Interviewer: What is the target?

Designer: A DUF4259 domain-containing protein from Planctomycetes bacterium Pan216, possibly just one domain of it. The site is a largely helical surface, rich in acidic side chains, with hydrophobic patches and adjoining loops.

Interviewer: The target sequence is MGTWGVENFENDDALDWVLDLEKAKDESVLVEAFDQFEKGDEEDPAGAGDCALAAAEVVAALKGNPPEDCPEEVSTWIKGRPAPPTAIVEQARRVTQQILEKSETRDLWAESEYFDAWQKTIGDLLQRLE

The starting binder, a nanobody numbered sequentially along its chain, is QVQLVESGGGLVQAGGSLRLSCAASGIISRIYRMGWYRQAPGKERELVAGIYRRSGRTYYADSVKGRFTISRDNAKNTVYLQMNSLKPEDTAVYYCAAAERGPLGKEYWGQGTQVTVSS

Here is the predicted structure of the unmutated complex.
């Protein structure tokens, strides 16, 4: 099973994307994830949503507001890096809000008994991005 | 709904090669990985190889690593398994599988294709 919880790093798309984060020299890897989701372009819209939510979690963590179970690889990448530019925080919030309101990622969760818990997870991320 | 159709199985001598194909059709937009499993008589179905749709990263069972290669052709929604240096213990029915992302984790299976490796 490629998804094992409602948190934004509890799926294979997110953890596979973290492998790309580990190689990244700067925040462009975050913007790329947001841009890929915002293009609306897809063979793989739910995967783009999963990667964008992982990137938004990294933005929140760079602001000092990491998730409770932040992957060690993300924590390591963040060390010594500056707070994210306002434009990136705004993009992360915009993308996260759009995923919550209308996305293939949302539709997959809405088919399950975990939808309310997932919505709470995304709402928490939005708060941590303020 | 997703349908998977395997092809390319057959009889081959040890040391030989075969290439399996798996064509996917239907609503494939939720599929995040595809792969191959095999089942020999009296044994449980086991993983052979898989590929993640988004990243293209691949993974293999230890028993086939270095001999088998999984690949994809996104335009055809097809994955391939190139099997080289075949051994009699590779004899099995090979099944294509696809998995949906999300909490429900739906899986789809082909009907299987027989691979027989003679000594």
């Amino acid at each position: 099973m490629g998804t094992w919880g409602v948190e934004n790093f509890e799926n294979d798309d997110a953890l596979d994307w973290v492998l790309d984060l580990e190689k990244a020299k700067d925040e462009s890897v975050l913007v790329e994830a947001f841009d890929q989701f915002e293009k609306g372009d897809e063979e793989d819209p739910a995967g783009a949503g999963d990667c964008a939510l992982a990137a938004a979690e990294v933005v929140a963590a760079l602001k000092g507001n990491p998730p409770e179970d932040c992957p060690e690889e993300v924590s390591t990448w963040i060390k010594g890096r500056p707070a994210p530019p306002t434009a990136i925080v705004e993009q992360a919030r915009r993308v996260t809000q759009q995923i919550l309101e209308k996305s293939e990622t949302r539709d997959l969760w809405a088919e399950s008994e975990y939808f309310d818990a997932w919505q709470k997870t995304i709402g928490d991320l939005l708060q941590r991005l303020e | 709904q997703v349908q998977l159709v395997e092809s390319g199985g057959g009889l081959v001598q040890a040391g030989g090669s075969l290439r399996l194909s798996c064509a996917a059709s239907g609503i494939i937009s939720r599929i995040y990985r595809m792969g191959w499993y095999r089942q020999a008589p009296g044994k449980e179905r086991e993983l052979v190889a898989g590929i993640y749709r988004r990243s293209g990263r691949t993974y293999y069972a230890d028993s086939v690593k270095g001999r088998f290669t999984i690949s994809r052709d996104n335009a055809k929604n097809t994955v391939y398994l190139q099997m080289n240096s075949l051994k009699p213990e590779d004899t099995a029915v090979y099944y294509c599988a696809a998995a949906e992302r999300g909490p429900l984790g739906k899986e789809y299976w082909g009907q299987g294709t027989q691979v027989t490796v003679s000594s």

Where do the answers come from?

Designer: All structures and binding changes are computed from modelled interfaces, not measured. Each mutant is built on the best design so far, the current lead, and compared with it.

Interviewer: In CDR1, binder Tyr32 touches target Gly2 and Asp12 and hydrogen-bonds to the Gly2 backbone. What does p.Tyr32Arg do to affinity?

Designer: It sharply reduces predicted affinity, and no reliable pose emerges. Arginine might seem suited to an acidic neighbour, but its long side chain may fit poorly here.

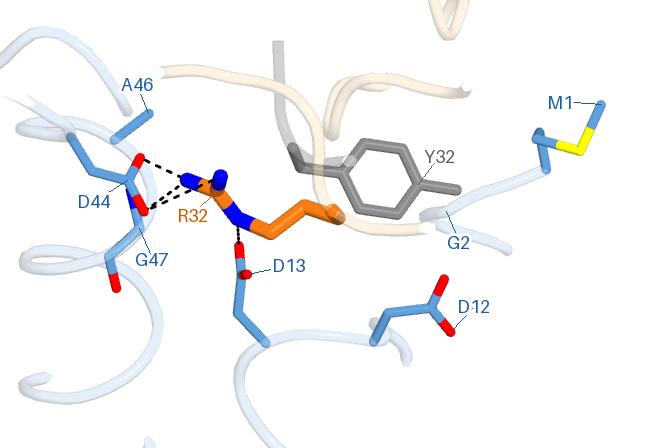
The p.Tyr32Arg site near target Gly2 and Asp12, with the old side chain gray, the new one orange and target residues blue. Dashes in these pictures mark polar contacts in a single prediction; the discussion ignores those that don't recur across predictions.

Interviewer: Binder Leu104, in CDR3, only grazes target Glu111 and Ser112. Give a verdict on p.Leu104Ile: tighter, looser or the same?

Designer: About the same, as modelled. Isoleucine rests against Glu111, but exchanging similar hydrophobic residues at a light contact probably matters little. The starting design remains the current lead.

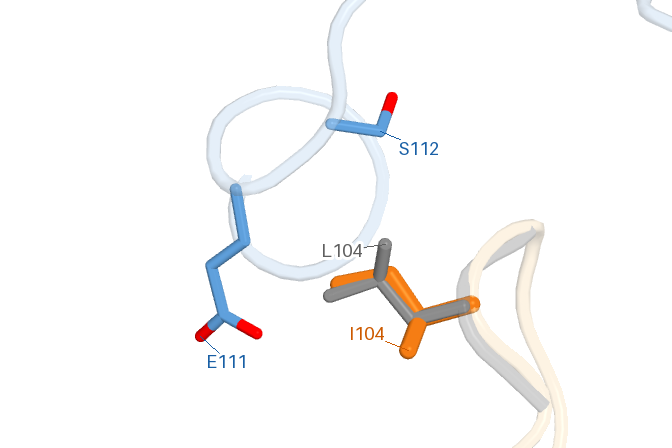
The p.Leu104Ile site beside target Glu111 and Ser112.

Interviewer: Binder Arg57, in CDR2, forms a salt bridge with target Asp16 and lies against Leu19. Does p.Arg57Tyr impair binding?

Designer: Yes, predicted binding is badly impaired, with no dependable pose. Tyrosine gives up the salt bridge, and its large ring may be unable to arrange replacement contacts.

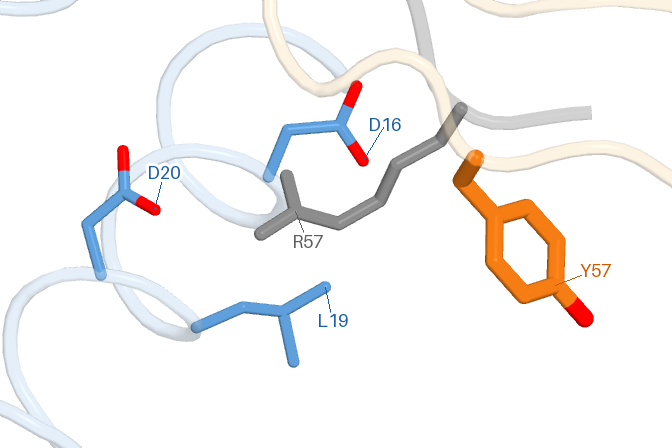
The p.Arg57Tyr site with target Asp16, Leu19 and Asp20.

Interviewer: Would p.Arg57His, replacing that same partner of Asp16 and Leu19, hurt the binder's grip?

Designer: No, it is predicted to improve it, and this becomes the current lead. His57 hydrogen-bonds to target Asp16 and Asp20 while resting on Asp16 and Leu19. A compact polar ring probably suits that spacing.

Elsewhere, binder Arg33 gains a salt bridge with target Asp12, and binder Tyr52 meets Asp16. Binder Tyr32 and Arg53 lose their hydrogen bonds to the backbone of target Gly2 and Glu43, respectively.

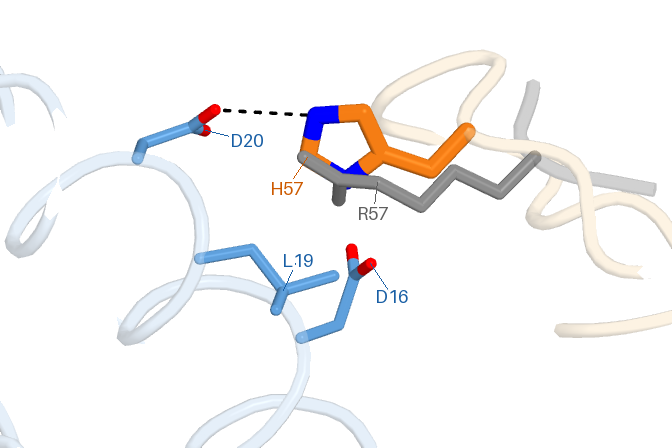
The p.Arg57His site with target Asp16, Leu19 and Asp20.

Interviewer: Binder Arg30, in CDR1, leans on target Leu108 and forms a salt bridge with Glu111. Should p.Arg30Met be avoided?

Designer: Yes, computed binding drops steeply, and the pose is uncertain. Methionine could cover a leucine, but it offers little to the surrounding glutamates, which may favor a polar neighbour.

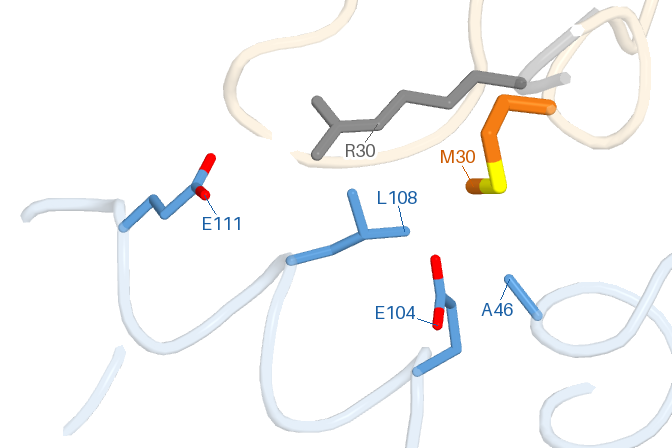
The p.Arg30Met site near target Glu104, Leu108 and Glu111.

Interviewer: Binder His57 now touches target Leu19 and hydrogen-bonds to Asp16 and Asp20. What does p.His57Lys do to affinity?

Designer: It greatly reduces predicted affinity, leaving no trustworthy pose. Positive charge alone seems insufficient. Lysine lacks the flat, hydrogen-bonding group that both histidine and arginine offer.

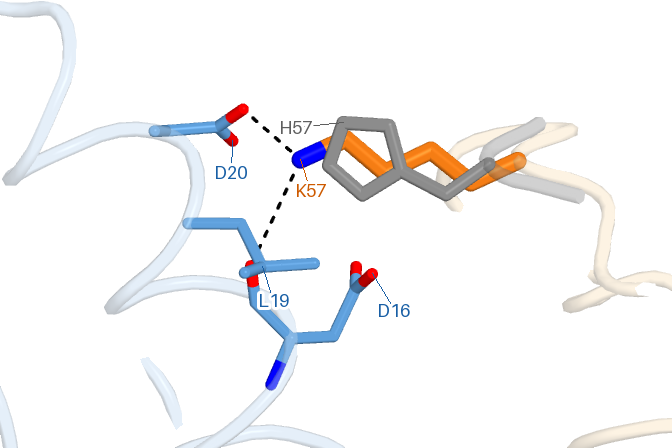
The p.His57Lys site with target Asp16, Leu19 and Asp20.

Interviewer: Binder Pro103, in CDR3, sits against target Trp109 and Ser112. Is p.Pro103Thr tighter, looser or the same?

Designer: Much looser in the prediction, with no clear placement. Proline restricts the backbone and presents a nonpolar ring to tryptophan, so threonine may sacrifice both loop shape and fit.

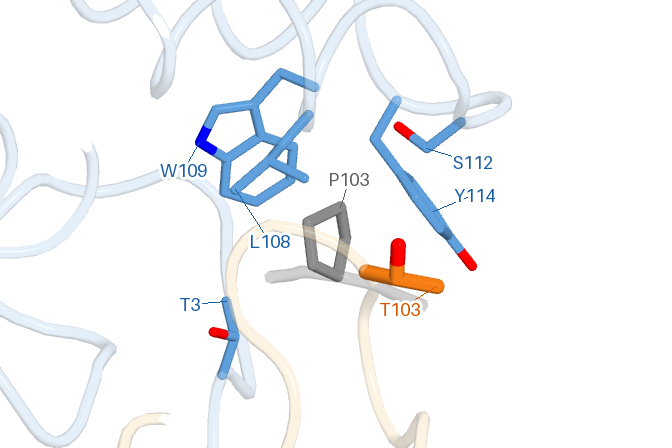
The p.Pro103Thr site near target Leu108, Trp109 and Ser112.

Interviewer: In CDR2, binder Arg54 makes salt bridges with target Asp41 and Asp44, hydrogen-bonds to the Asp44 backbone and covers Gly47 and Ala48. Does p.Arg54Lys impair binding?

Designer: Yes, severely, according to the model, which cannot settle on a pose. The charge survives, but lysine's amine probably cannot span the partners that arginine's broad guanidinium group reaches.

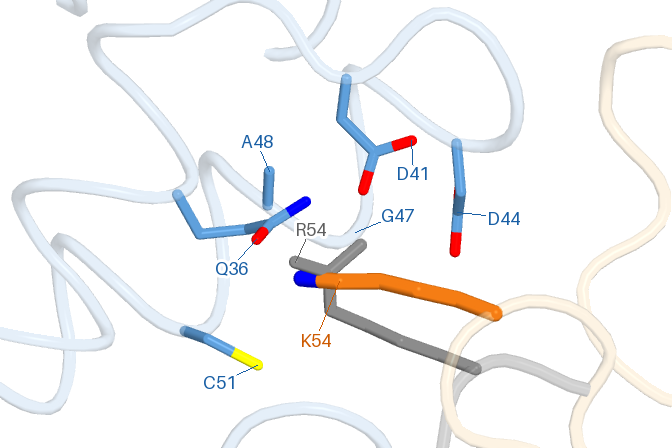
The p.Arg54Lys site with target Asp41, Asp44, Gly47 and Ala48.

Interviewer: Would p.Arg54Leu, at that same contact with the aspartates, Gly47 and Ala48, hurt the grip?

Designer: Yes, it is expected to weaken it greatly, and the pose is unresolved. Leucine might lie against the small residues, but its side chain makes neither salt bridges nor hydrogen bonds.

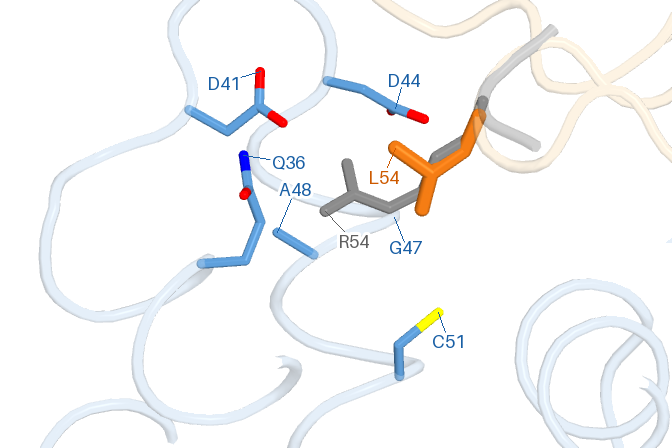
The p.Arg54Leu site with target Asp41, Asp44, Gly47 and Ala48.

Interviewer: Binder Tyr52, also in CDR2, rests on target Asp16. Should p.Tyr52Lys be avoided?

Designer: Yes, predicted binding falls heavily. Lys52 forms salt bridges with target Asp13 and Asp44, but the binder shifts position. Binder Arg33, Tyr37 and Tyr59 gain contacts with target Asp12, Met1 and Asp16, respectively. Meanwhile, binder Arg30 loses target Leu108 and Glu111, and binder Arg54 leaves Gly47. The new charge pairs apparently do not repay that disruption.

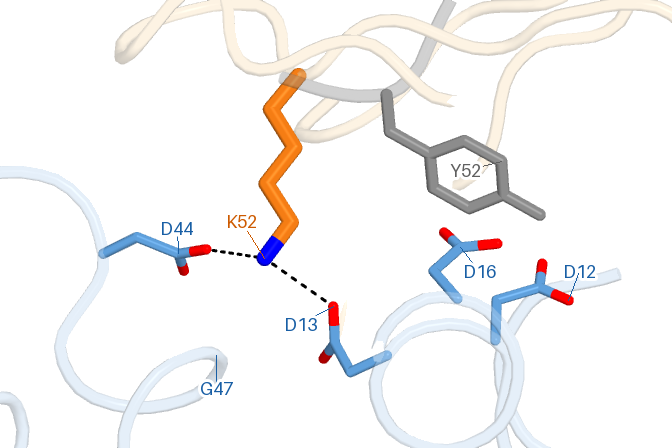
The p.Tyr52Lys site with target Asp13, Asp16 and Asp44.

Interviewer: In the current lead, binder Tyr32 touches target Gly2 and Asp12 and hydrogen-bonds to Asp12. What does p.Tyr32Asp do to affinity?

Designer: It reduces modelled affinity drastically, without a credible pose. A carboxylate beside target Asp12 and Asp13 probably replaces a hydrogen bond with repulsion.

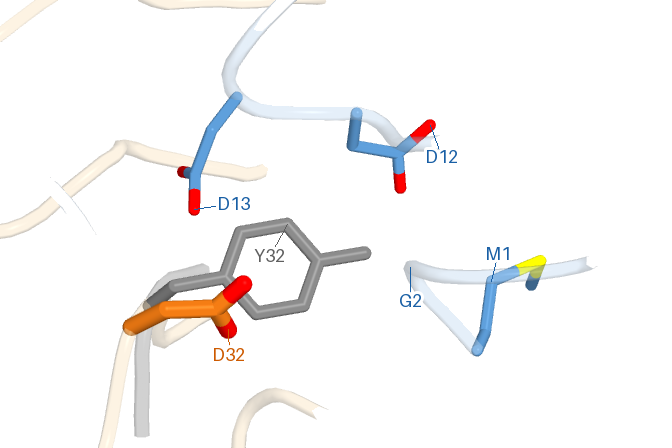
The p.Tyr32Asp site near target Gly2, Asp12 and Asp13.

Interviewer: Binder Arg101, in CDR3, makes salt bridges with target Asp13 and Asp44 and touches Ala46 and Leu108. What is the verdict on p.Arg101Lys?

Designer: Far looser, by prediction, and the placement is doubtful. As at binder position 54, linking separate carboxylates seems to need arginine's shape as well as its charge.

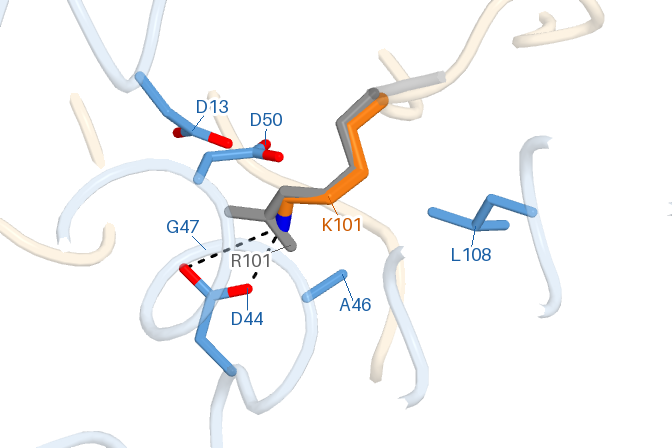
The p.Arg101Lys site with target Asp13, Asp44, Ala46 and Leu108.

Interviewer: Back at binder Pro103, against target Trp109 and Ser112, does p.Pro103Glu impair binding?

Designer: Yes, computed binding suffers greatly, and no convincing pose appears. Like threonine, glutamate removes the ring, which may be the main cost. It also brings negative charge to an acidic target.

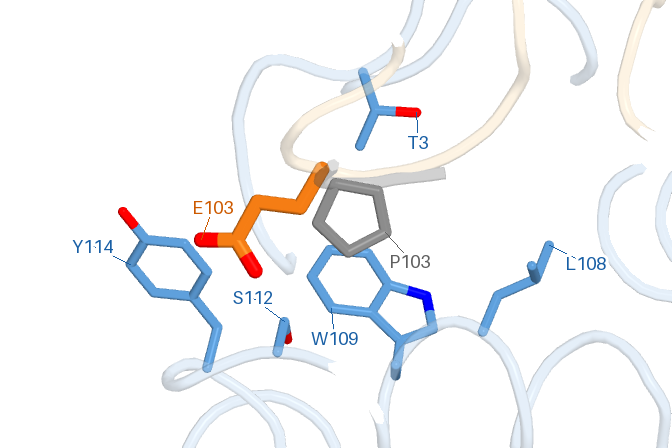
The p.Pro103Glu mutant overlaid on the current lead's pose, near target Trp109 and Ser112.

Interviewer: Would p.Arg54Asp hurt the grip where binder Arg54 pairs with target Asp41 and Asp44?

Designer: Yes, the model has it weakening sharply, with no reliable arrangement. Charge reversal probably makes those partners repulsive, though the lysine and leucine results suggest that losing arginine is damaging enough.

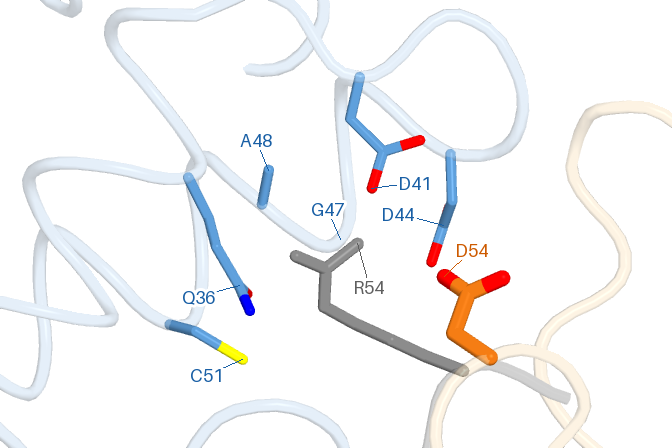
The p.Arg54Asp mutant overlaid on the current lead's pose, near target Asp41 and Asp44.

Interviewer: Binder Gly105, in CDR3, has no consistent contact with the target. Should p.Gly105Glu be avoided?

Designer: Yes, predicted binding drops a long way, and the pose becomes uncertain. Direct contacts do not explain this. The loop may need glycine's backbone freedom, or the added charge may be unwelcome.

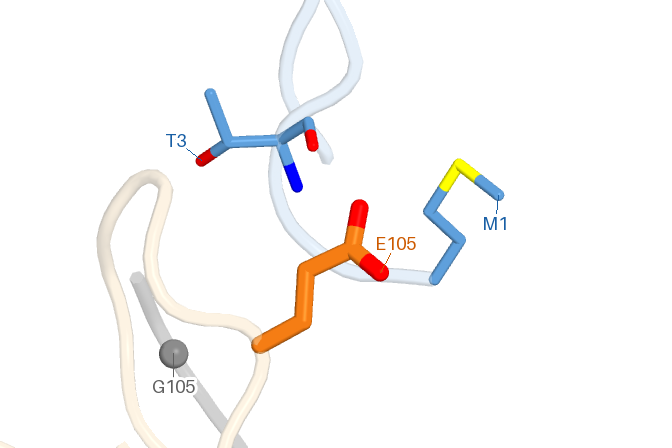
The p.Gly105Glu site with target Met1 and Thr3.

Interviewer: Binder Arg30 still touches target Leu108 and pairs with Glu111. What does p.Arg30His do to affinity?

Designer: It raises predicted affinity, making this the current lead. His30 keeps the Leu108 contact without the salt bridge, and binder Pro103 now reaches Leu108 too. That salt bridge thus appears dispensable. Histidine may fit more compactly than arginine while retaining polarity that methionine lacks.

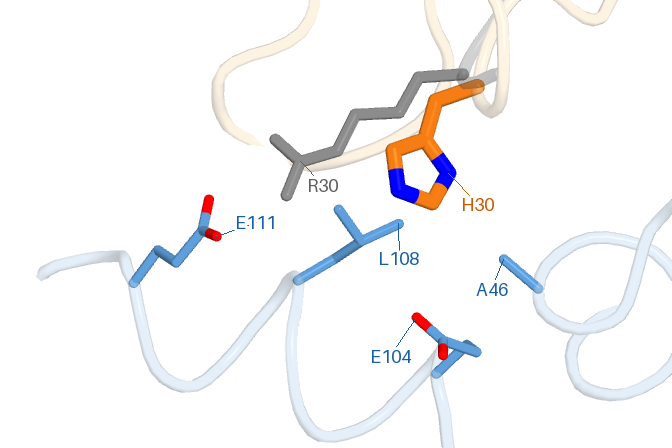
The p.Arg30His site near target Glu104, Leu108 and Glu111.

Interviewer: Binder Tyr32 still lies against target Gly2 and Asp12, hydrogen-bonding to the latter. Is p.Tyr32Thr tighter, looser or the same?

Designer: Much tighter, as predicted, so it is carried forward. Thr32 keeps the hydrogen bond and close contact with Asp12 but gives up Gly2. Binder His30 now touches and hydrogen-bonds to target Glu104, and binder Arg33 settles against Asp12. A small, neutral hydroxyl side chain may let CDR1 seat better, avoiding arginine's length and aspartate's charge.

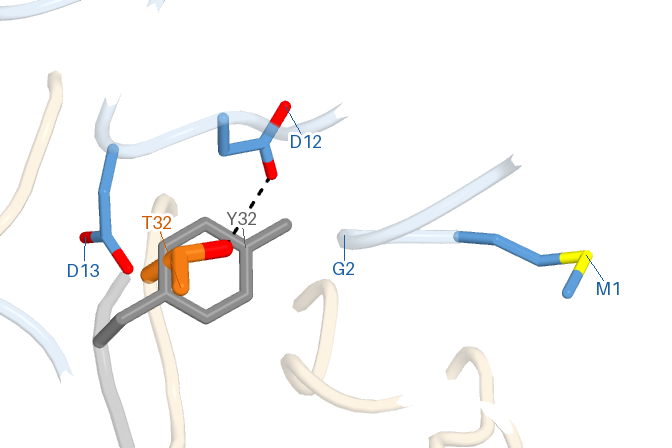
The p.Tyr32Thr site near target Gly2, Asp12 and Asp13.

Interviewer: Which design is best overall?

Designer: The one carrying p.Arg30His+p.Tyr32Thr+p.Arg57His. It is predicted to bind far better than the start, with a confidently modelled interface.

Its sequence is QVQLVESGGGLVQAGGSLRLSCAASGIISHITRMGWYRQAPGKERELVAGIYRRSGHTYYADSVKGRFTISRDNAKNTVYLQMNSLKPEDTAVYYCAAAERGPLGKEYWGQGTQVTVSS

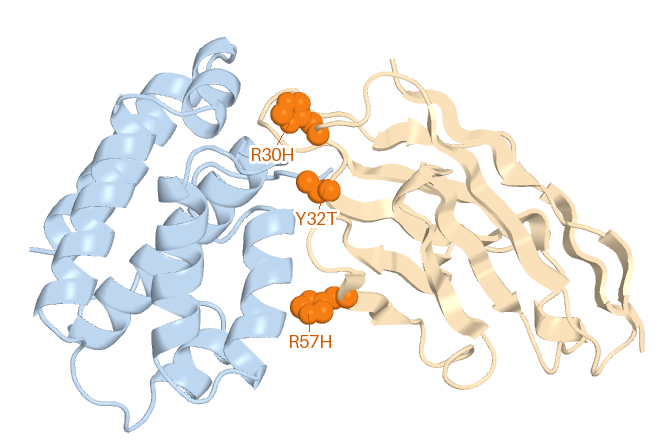
The whole final complex, with the target pale blue, the binder pale orange and side chains that differ from the start as orange spheres.

Interviewer: What does this target want from a binder?

Designer: The predictions favor arginine where acidic groups cluster: binder Arg54 at target Asp44, and binder Arg101 among Asp13, Asp44 and Asp50. They also favor keeping binder Pro103 against target Leu108, Trp109 and Ser112, Gly105 in the same loop, and Tyr52 across target Asp12, Asp16 and Leu19.

Elsewhere they prefer compact polar side chains: binder His30 at target Glu104 and Leu108, Thr32 at Asp12, and His57 at Leu19 and Asp20. Binder position 104 accepts leucine or isoleucine. Binder Arg33 at target Asp12, Ser55 at Asp16 and CDR3's contacts with the target's N-terminus also contribute in the model, though no mutant tests them directly.

The predictions argue against acidic residues at binder positions 32, 54, 103 and 105, and against lysine at 52, 54, 57 and 101. Even on this acidic surface, positive charge seems to help only when the side chain's shape fits.